A tyrosine stands out at this site on the target, a nucleotide-binding universal stress protein of the UspA family from Desulfobacterales. It sits on a helix facing our 91-residue helical minibinder. All structures and binding effects here are computed, and none is measured.

Target sequence: MTTEKSIDKILFALELSSLSKSVAEWVKVMGKQFNAEVHVLHVVPELDYWKVAYAISPRHLDDENKILNNAENQVESFCQKNLEALPGLKTKVVIGNPAEEIVNYIKDESISMAVMGTHAKSGLDRTLFGSVADRVLRLSPVPVFTVNPDPPEN

Starting binder: GSSEEDEEFEEELKKFEEGFEILMEFLREAKRAYREDGDFAESYLEIAKEHARFFLEVLEEFLEREIRRGRPERDIRRIRELIRRLERALR

That tyrosine is target Y49, initially touched by binder K15 and F16 on helix 1 and F54, F55 and V58 on helix 2. Every swap is in the binder and is made on the working design, the best so far.

## Variant 1

E12D/F16A/F26Y/E61L changes E12 and F16, both on target V52, with F16 also on Y49; F26, on target L124; and E61, which pairs with target R59 and H60. The predicted interaction loses strength against the starting design. No reliable placement emerges, perhaps because an aromatic contact and a salt bridge go together.

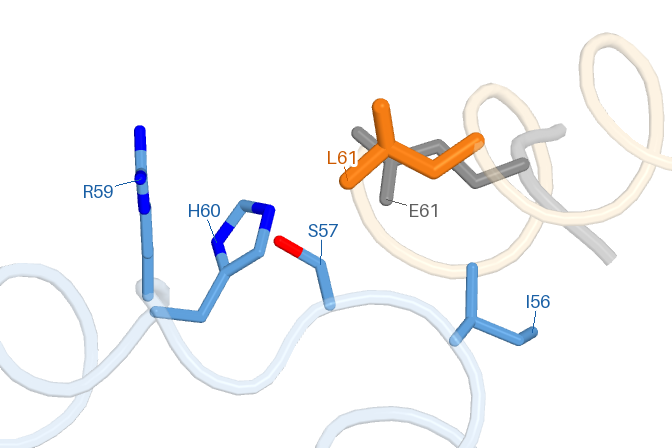
E61L near target I56, S57, R59 and H60, with the old side chain gray, the new one orange and the target blue. The close-ups each come from a single predicted structure, whose polar contacts are dashed; the discussion ignores those that don't recur across predictions.

## Variant 2

K15Y/F55H replaces the lysine lying against target D48 and Y49 and a phenylalanine also touching Y49. Think of it as a large downgrade to predicted binding. The model cannot settle on an arrangement, and either swap could disturb the packing around that tyrosine.

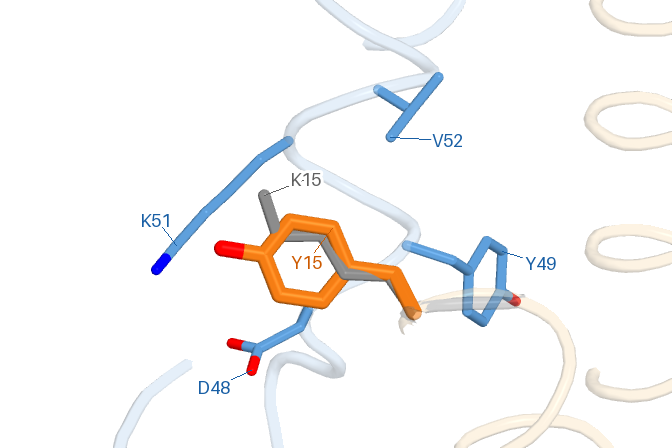
K15Y overlaid on the earlier pose, beside target D48, Y49, K51 and V52.

## Variant 3

I47Y/H51N/E61D alters helix 2, where the old residues touch target Q74, I67 and the R59/H60 pair, respectively. With these swaps, the computed verdict is improvement, and this becomes the working design. Binder Y47 reaches target L16, N70 and A71 and hydrogen-bonds to H42. Binder N51 makes only glancing contact, and D61 keeps its partners. The tyrosine's reach is a plausible cause, though it is not tested alone.

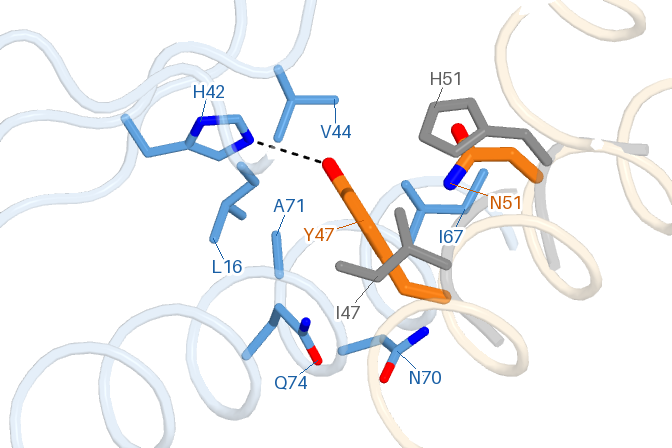
I47Y/H51N among target L16, H42, I67, N70, A71 and Q74.

## Variant 4

E29D/F54L shortens a glutamate grazing target S18 and a phenylalanine lying on target Y49, W50, D63 and I67. The binder is now predicted to hold on more tightly, and both swaps carry forward. Binder D29 hydrogen-bonds to the side chain and backbone of target S18, while L54 rests on target K66 and I67. Shorter side chains may seat the helices better, although binder Y47 loses its bond to target H42.

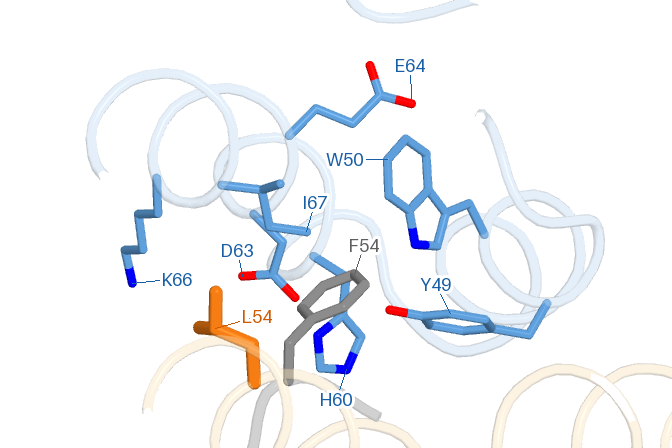
F54L with target Y49, W50, D63, K66 and I67.

## Variant 5

E12R/G19N/V58T changes the glutamate on target V52, a glycine just brushing Y49, and a valine against Y49, A53 and H60. Should these be adopted, the target is expected to be held far more weakly. Binder R12 leaves target V52 and T58 loses H60, while N19 hydrogen-bonds to the target backbone at D48 and Y49. Despite those bonds, asparagine may crowd a close approach that glycine permits.

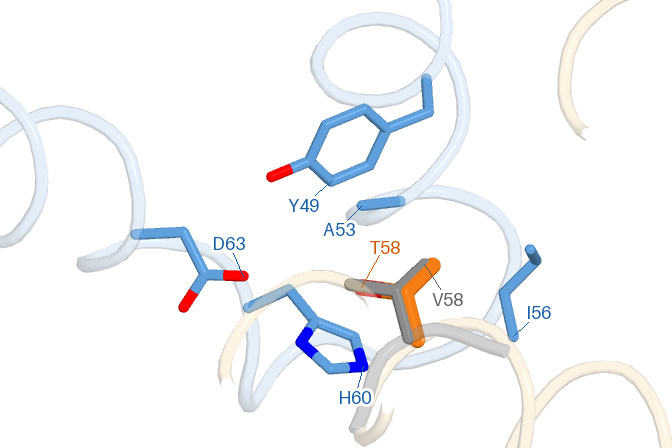
V58T facing target Y49, A53 and H60.

## Variant 6

N51I/V58A replaces an asparagine skimming target I67 and trims that same valine. The modelled interaction keeps about the strength of the working design, and neither swap is kept. Binder I51 settles on target I67, while A58 retains only Y49. Gain and loss may cancel, or both may matter little.

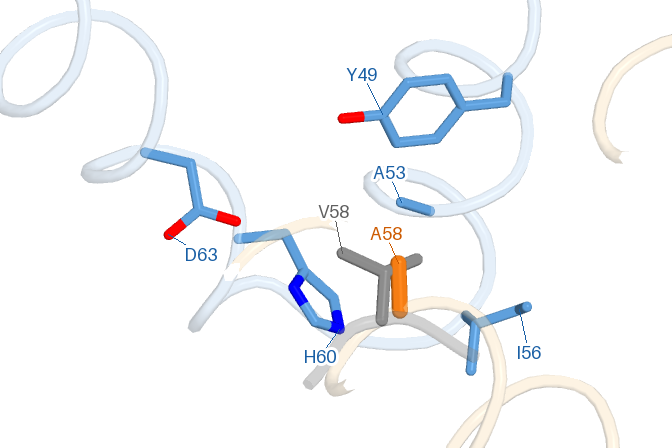
V58A facing target Y49, A53 and H60.

## Variant 7

I22R/L23F/V58A/R80E repeats the valine trim and changes I22, which grazes target L47, along with L23 and helix 3's R80, neither in steady contact. This is an upgrade to predicted binding, and all four swaps join the working design. Binder R22 lies along target L47, F23 covers L47 and Y49, A58 keeps Y49, and E80 stays clear. Better burial of this hydrophobic patch probably helps, but no swap is isolated.

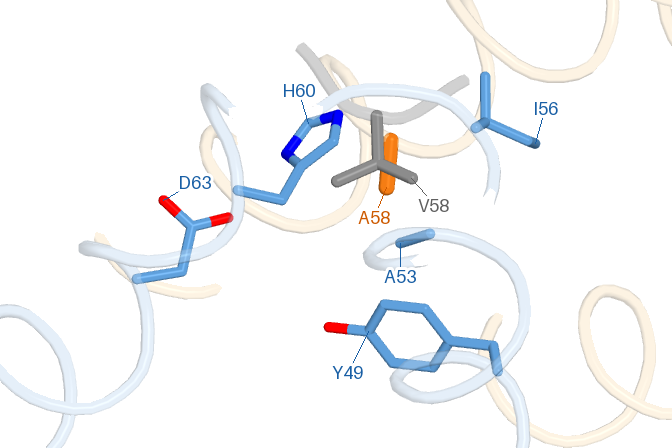
V58A beside target Y49, A53, I56 and H60.

## Variant 8

G19N/Y44D/E57Y changes the glycine by target Y49, a tyrosine that covers target L16 to S18 and bonds to the L16 backbone, and a glutamate grazing R59 and H60. The computed verdict is severe impairment. No dependable pose results. Crowding at binder position 19 is again possible, as is the cost of replacing a packed ring with a charge.

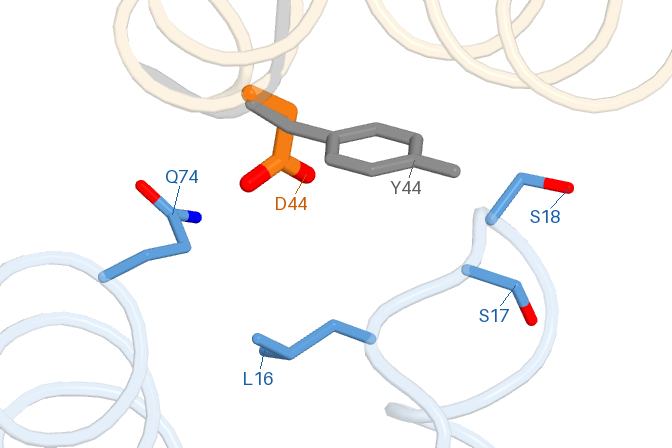
Y44D overlaid on the earlier pose, near target L16, S17 and S18.

## Variant 9

F40L/Y47D/E50K/F55K replaces F40 on target F78, Y47 on target L16, N70, A71 and Q74, E50 grazing N70, and F55 on Y49. Afterwards the binder is predicted to hold on far more loosely. Its placement is uncertain, but putting charges where rings covered the target is a likely penalty.

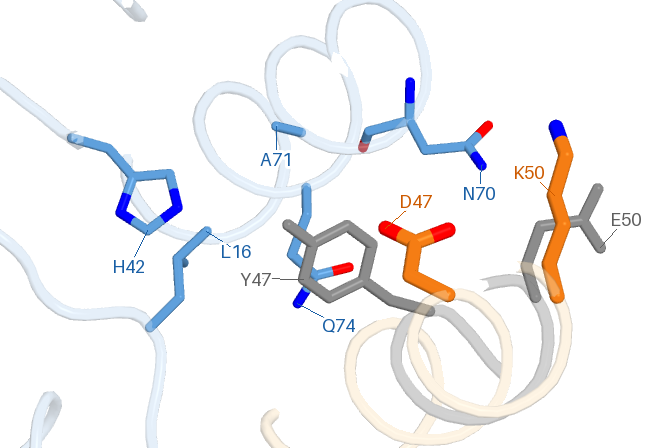
Y47D/E50K overlaid on the earlier pose, near target L16, N70, A71 and Q74.

## Variant 10

E12F/L54D/R65V changes residues resting on target V52, K66/I67 and I56, respectively. With these adopted, the target is expected to be held much more weakly. The model finds no convincing arrangement. I suspect the aspartate, whose charge would poorly suit target I67, though the other swaps may contribute.

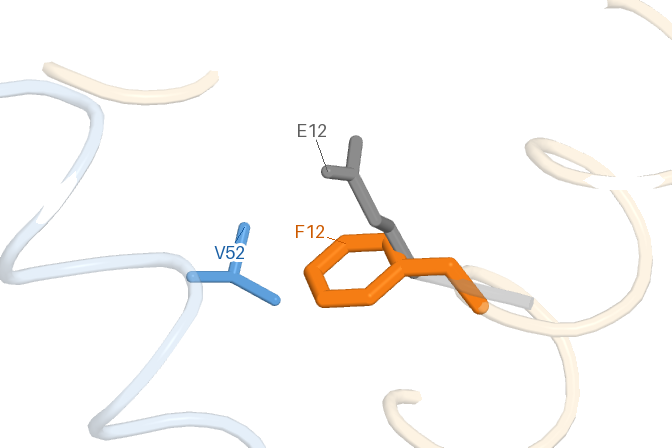
E12F overlaid on the earlier pose, beside target V52.

## Variant 11

S43D/Y44L/A58S changes the serine bonded to target Q74, the tyrosine over L16 to S18, and the alanine on Y49. The predicted interaction roughly matches the working design, which stays. Binder D43 hydrogen-bonds to target S77 and forms a salt bridge with K81, S58 adds a bond to target H60, and L44 retains only S17. The new polar contacts may offset the lost ring.

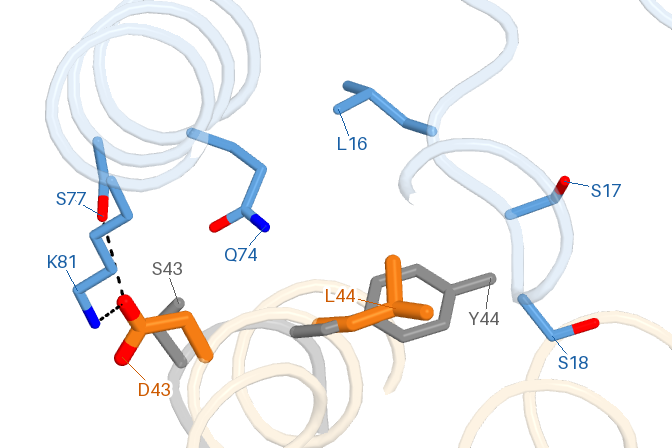
Y44L/S43D with target L16, S17, S18, Q74, S77 and K81.

## Variant 12

E57D/E81R shortens the glutamate skimming target R59 and H60 and reverses a helix 3 charge with no steady target contact. Think of it as neutral for predicted binding, and it is not kept. Binder D57 still only skims and R81 stays clear, so both appear peripheral.

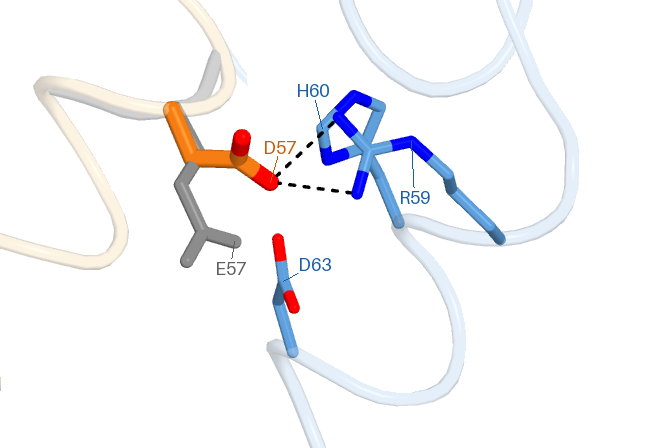
E57D near target R59, H60 and D63.

## Variant 13

E12Y/F16Q/L54Q/E57D repeats that shortening and replaces E12 on target V52, F16 on Y49 and V52, and L54 on K66 and I67. The computed verdict is heavy impairment. Binder Y12 adds target I56 and Q16 keeps its neighbours, but Q54 only brushes the surface. With E57D already tolerated, the glutamines are natural suspects, since each puts an amide where a hydrophobic group packed.

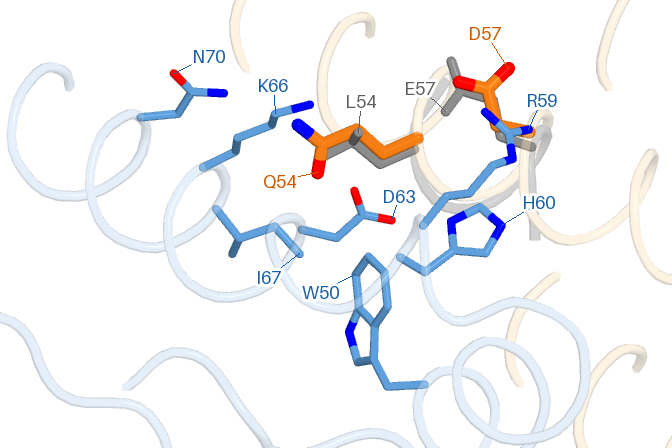
L54Q/E57D near target R59, H60, D63, K66, I67 and N70.

## Variant 14

E12D/E25M/L54H/E57P revisits the residues by target V52, K66/I67 and R59/H60, and changes E25, which has no steady contact. The binder is predicted to hold on more loosely than the working design. Binder H54 keeps the leucine's partners and bonds to target N70, the other swaps change little locally, and binder Y44 loses its backbone bond. Histidine's polarity or a proline within helix 2 could be responsible.

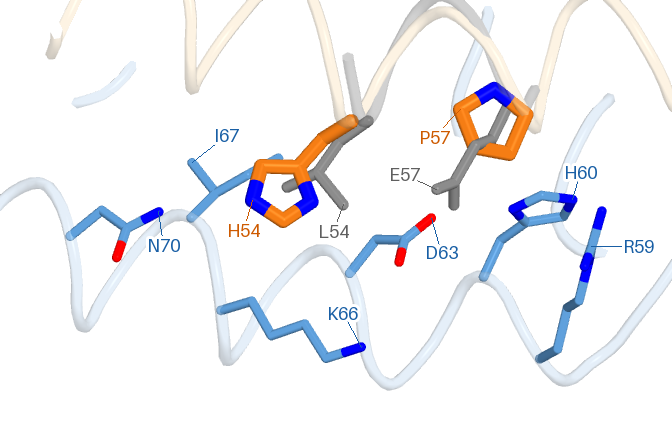
L54H/E57P near target R59, H60, K66, I67 and N70.

## Variant 15

E12H/F23Y/F40A/S43A alters residues touching target V52, L47/Y49, F78 and Q74, respectively. The target is expected to be held about equally tightly, so the working design stays. Binder H12 and Y23 keep their partners, with Y23 adding a hydrogen bond to target Y49, while both alanines hardly reach the surface. Binder F40 and S43 may be dispensable, unless that bond compensates.

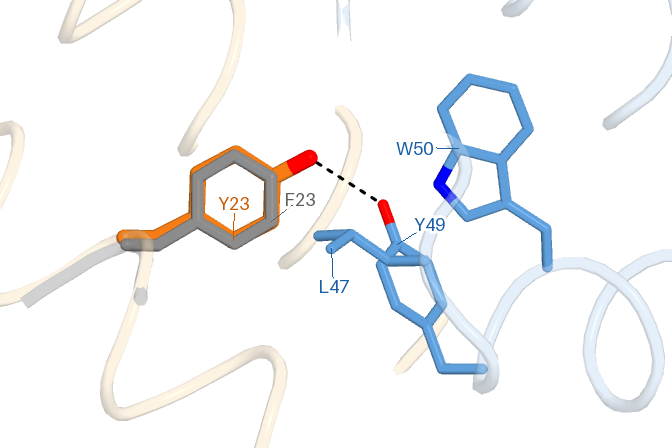
F23Y against target L47, Y49 and W50.

## Variant 16

E18A/E25Q/F62L/R65Y changes E18, close to the like-charged target D48; the noncontacting E25; and F62 and R65, both on target I56. The modelled interaction loses strength. Binder L62 and Y65 still touch target I56, and A18 removes the apparent repulsion, so the contacts do not explain the loss.

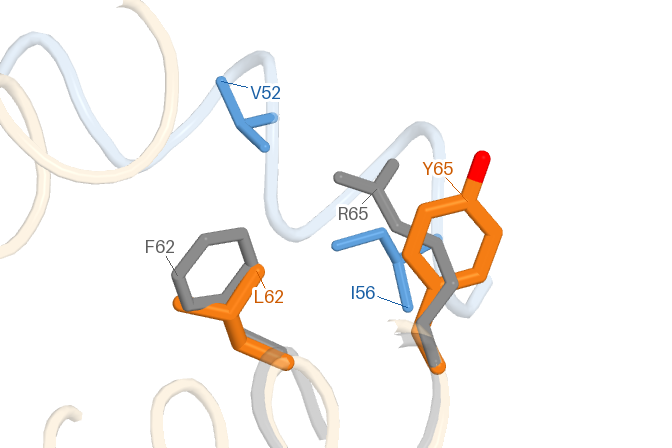
F62L/R65Y beside target V52 and I56.

## Variant 17

K15Y/S43Y replaces the lysine on target D48 and Y49 and the serine bonded to Q74. It is a major downgrade to predicted binding, with no trustworthy pose. K15Y now appears in two steep losses, suggesting that a flexible positive side chain suits the acidic target D48 better than a ring, though the swap is never tested alone.

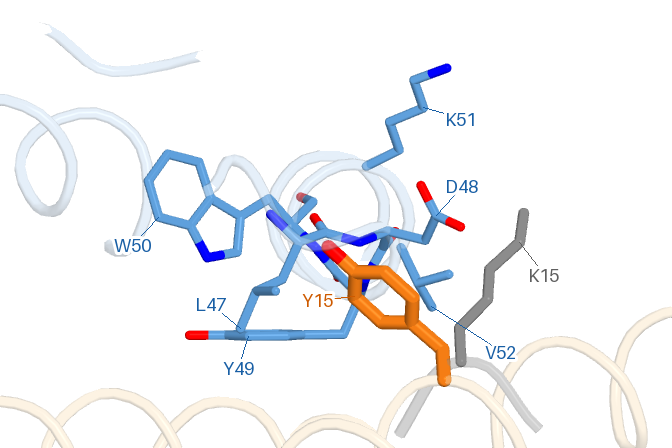
K15Y overlaid on the earlier pose, near target D48, Y49, K51 and V52.

## Variant 18

E12Y/R22Y changes helix 1 residues resting on target V52 and L47. The computed verdict is essentially no change, and neither swap is kept. Binder Y12 adds target I56 and Y22 adds P45, without evident benefit. Tolerance of E12Y here strengthens the case against the glutamines in variant 13.

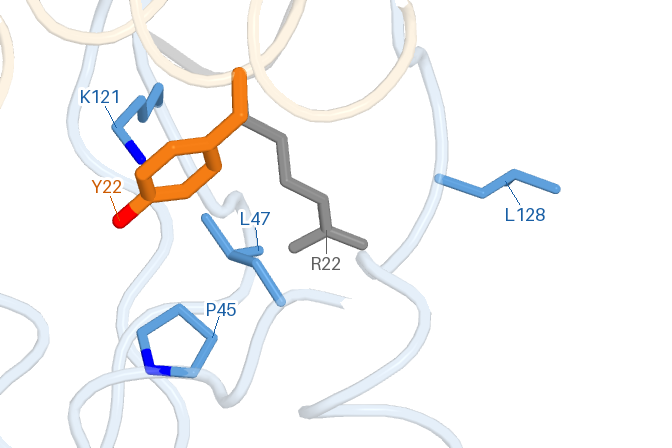
R22Y near target P45, L47, K121 and L128.

## What this target wants

The best design is variant 7, combining I22R/L23F/E29D/I47Y/H51N/F54L/V58A/E61D/R80E. It is predicted to bind far better than the start, with a confidently modelled interface.

Final binder: GSSEEDEEFEEELKKFEEGFERFMEFLRDAKRAYREDGDFAESYLEYAKENARLFLEALEDFLEREIRRGRPERDIRRIEELIRRLERALR

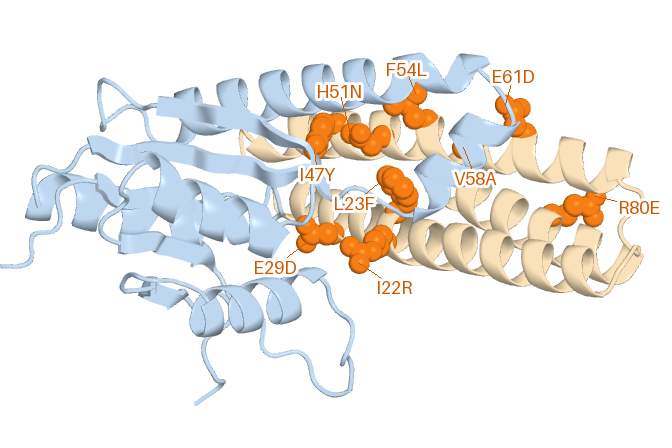
The final complex, with the target pale blue, the binder pale orange and side chains changed from the start as orange spheres.

Because swaps come in groups, single-position preferences are inferences. The predictions favor hydrophobic cover around target L47, Y49 and V52, supplied by rings at binder positions 16, 23 and 55, with lysine at 15 and small residues at 19 and 58. Further along, they favor binder Y47 across target L16, N70, A71 and Q74, leucine at 54 on target I67, and binder F62 and R65 on target I56. Short acids supply the polar anchors, binder D29 at target S18 and D61 at target R59 and H60.

Binder positions 12, 22, 40 and 43 tolerate some variation. The predictions argue against tyrosine at binder position 15, asparagine at 19, polar replacements at 16, 54 and 55, and aspartate in place of the tyrosines at 44 and 47.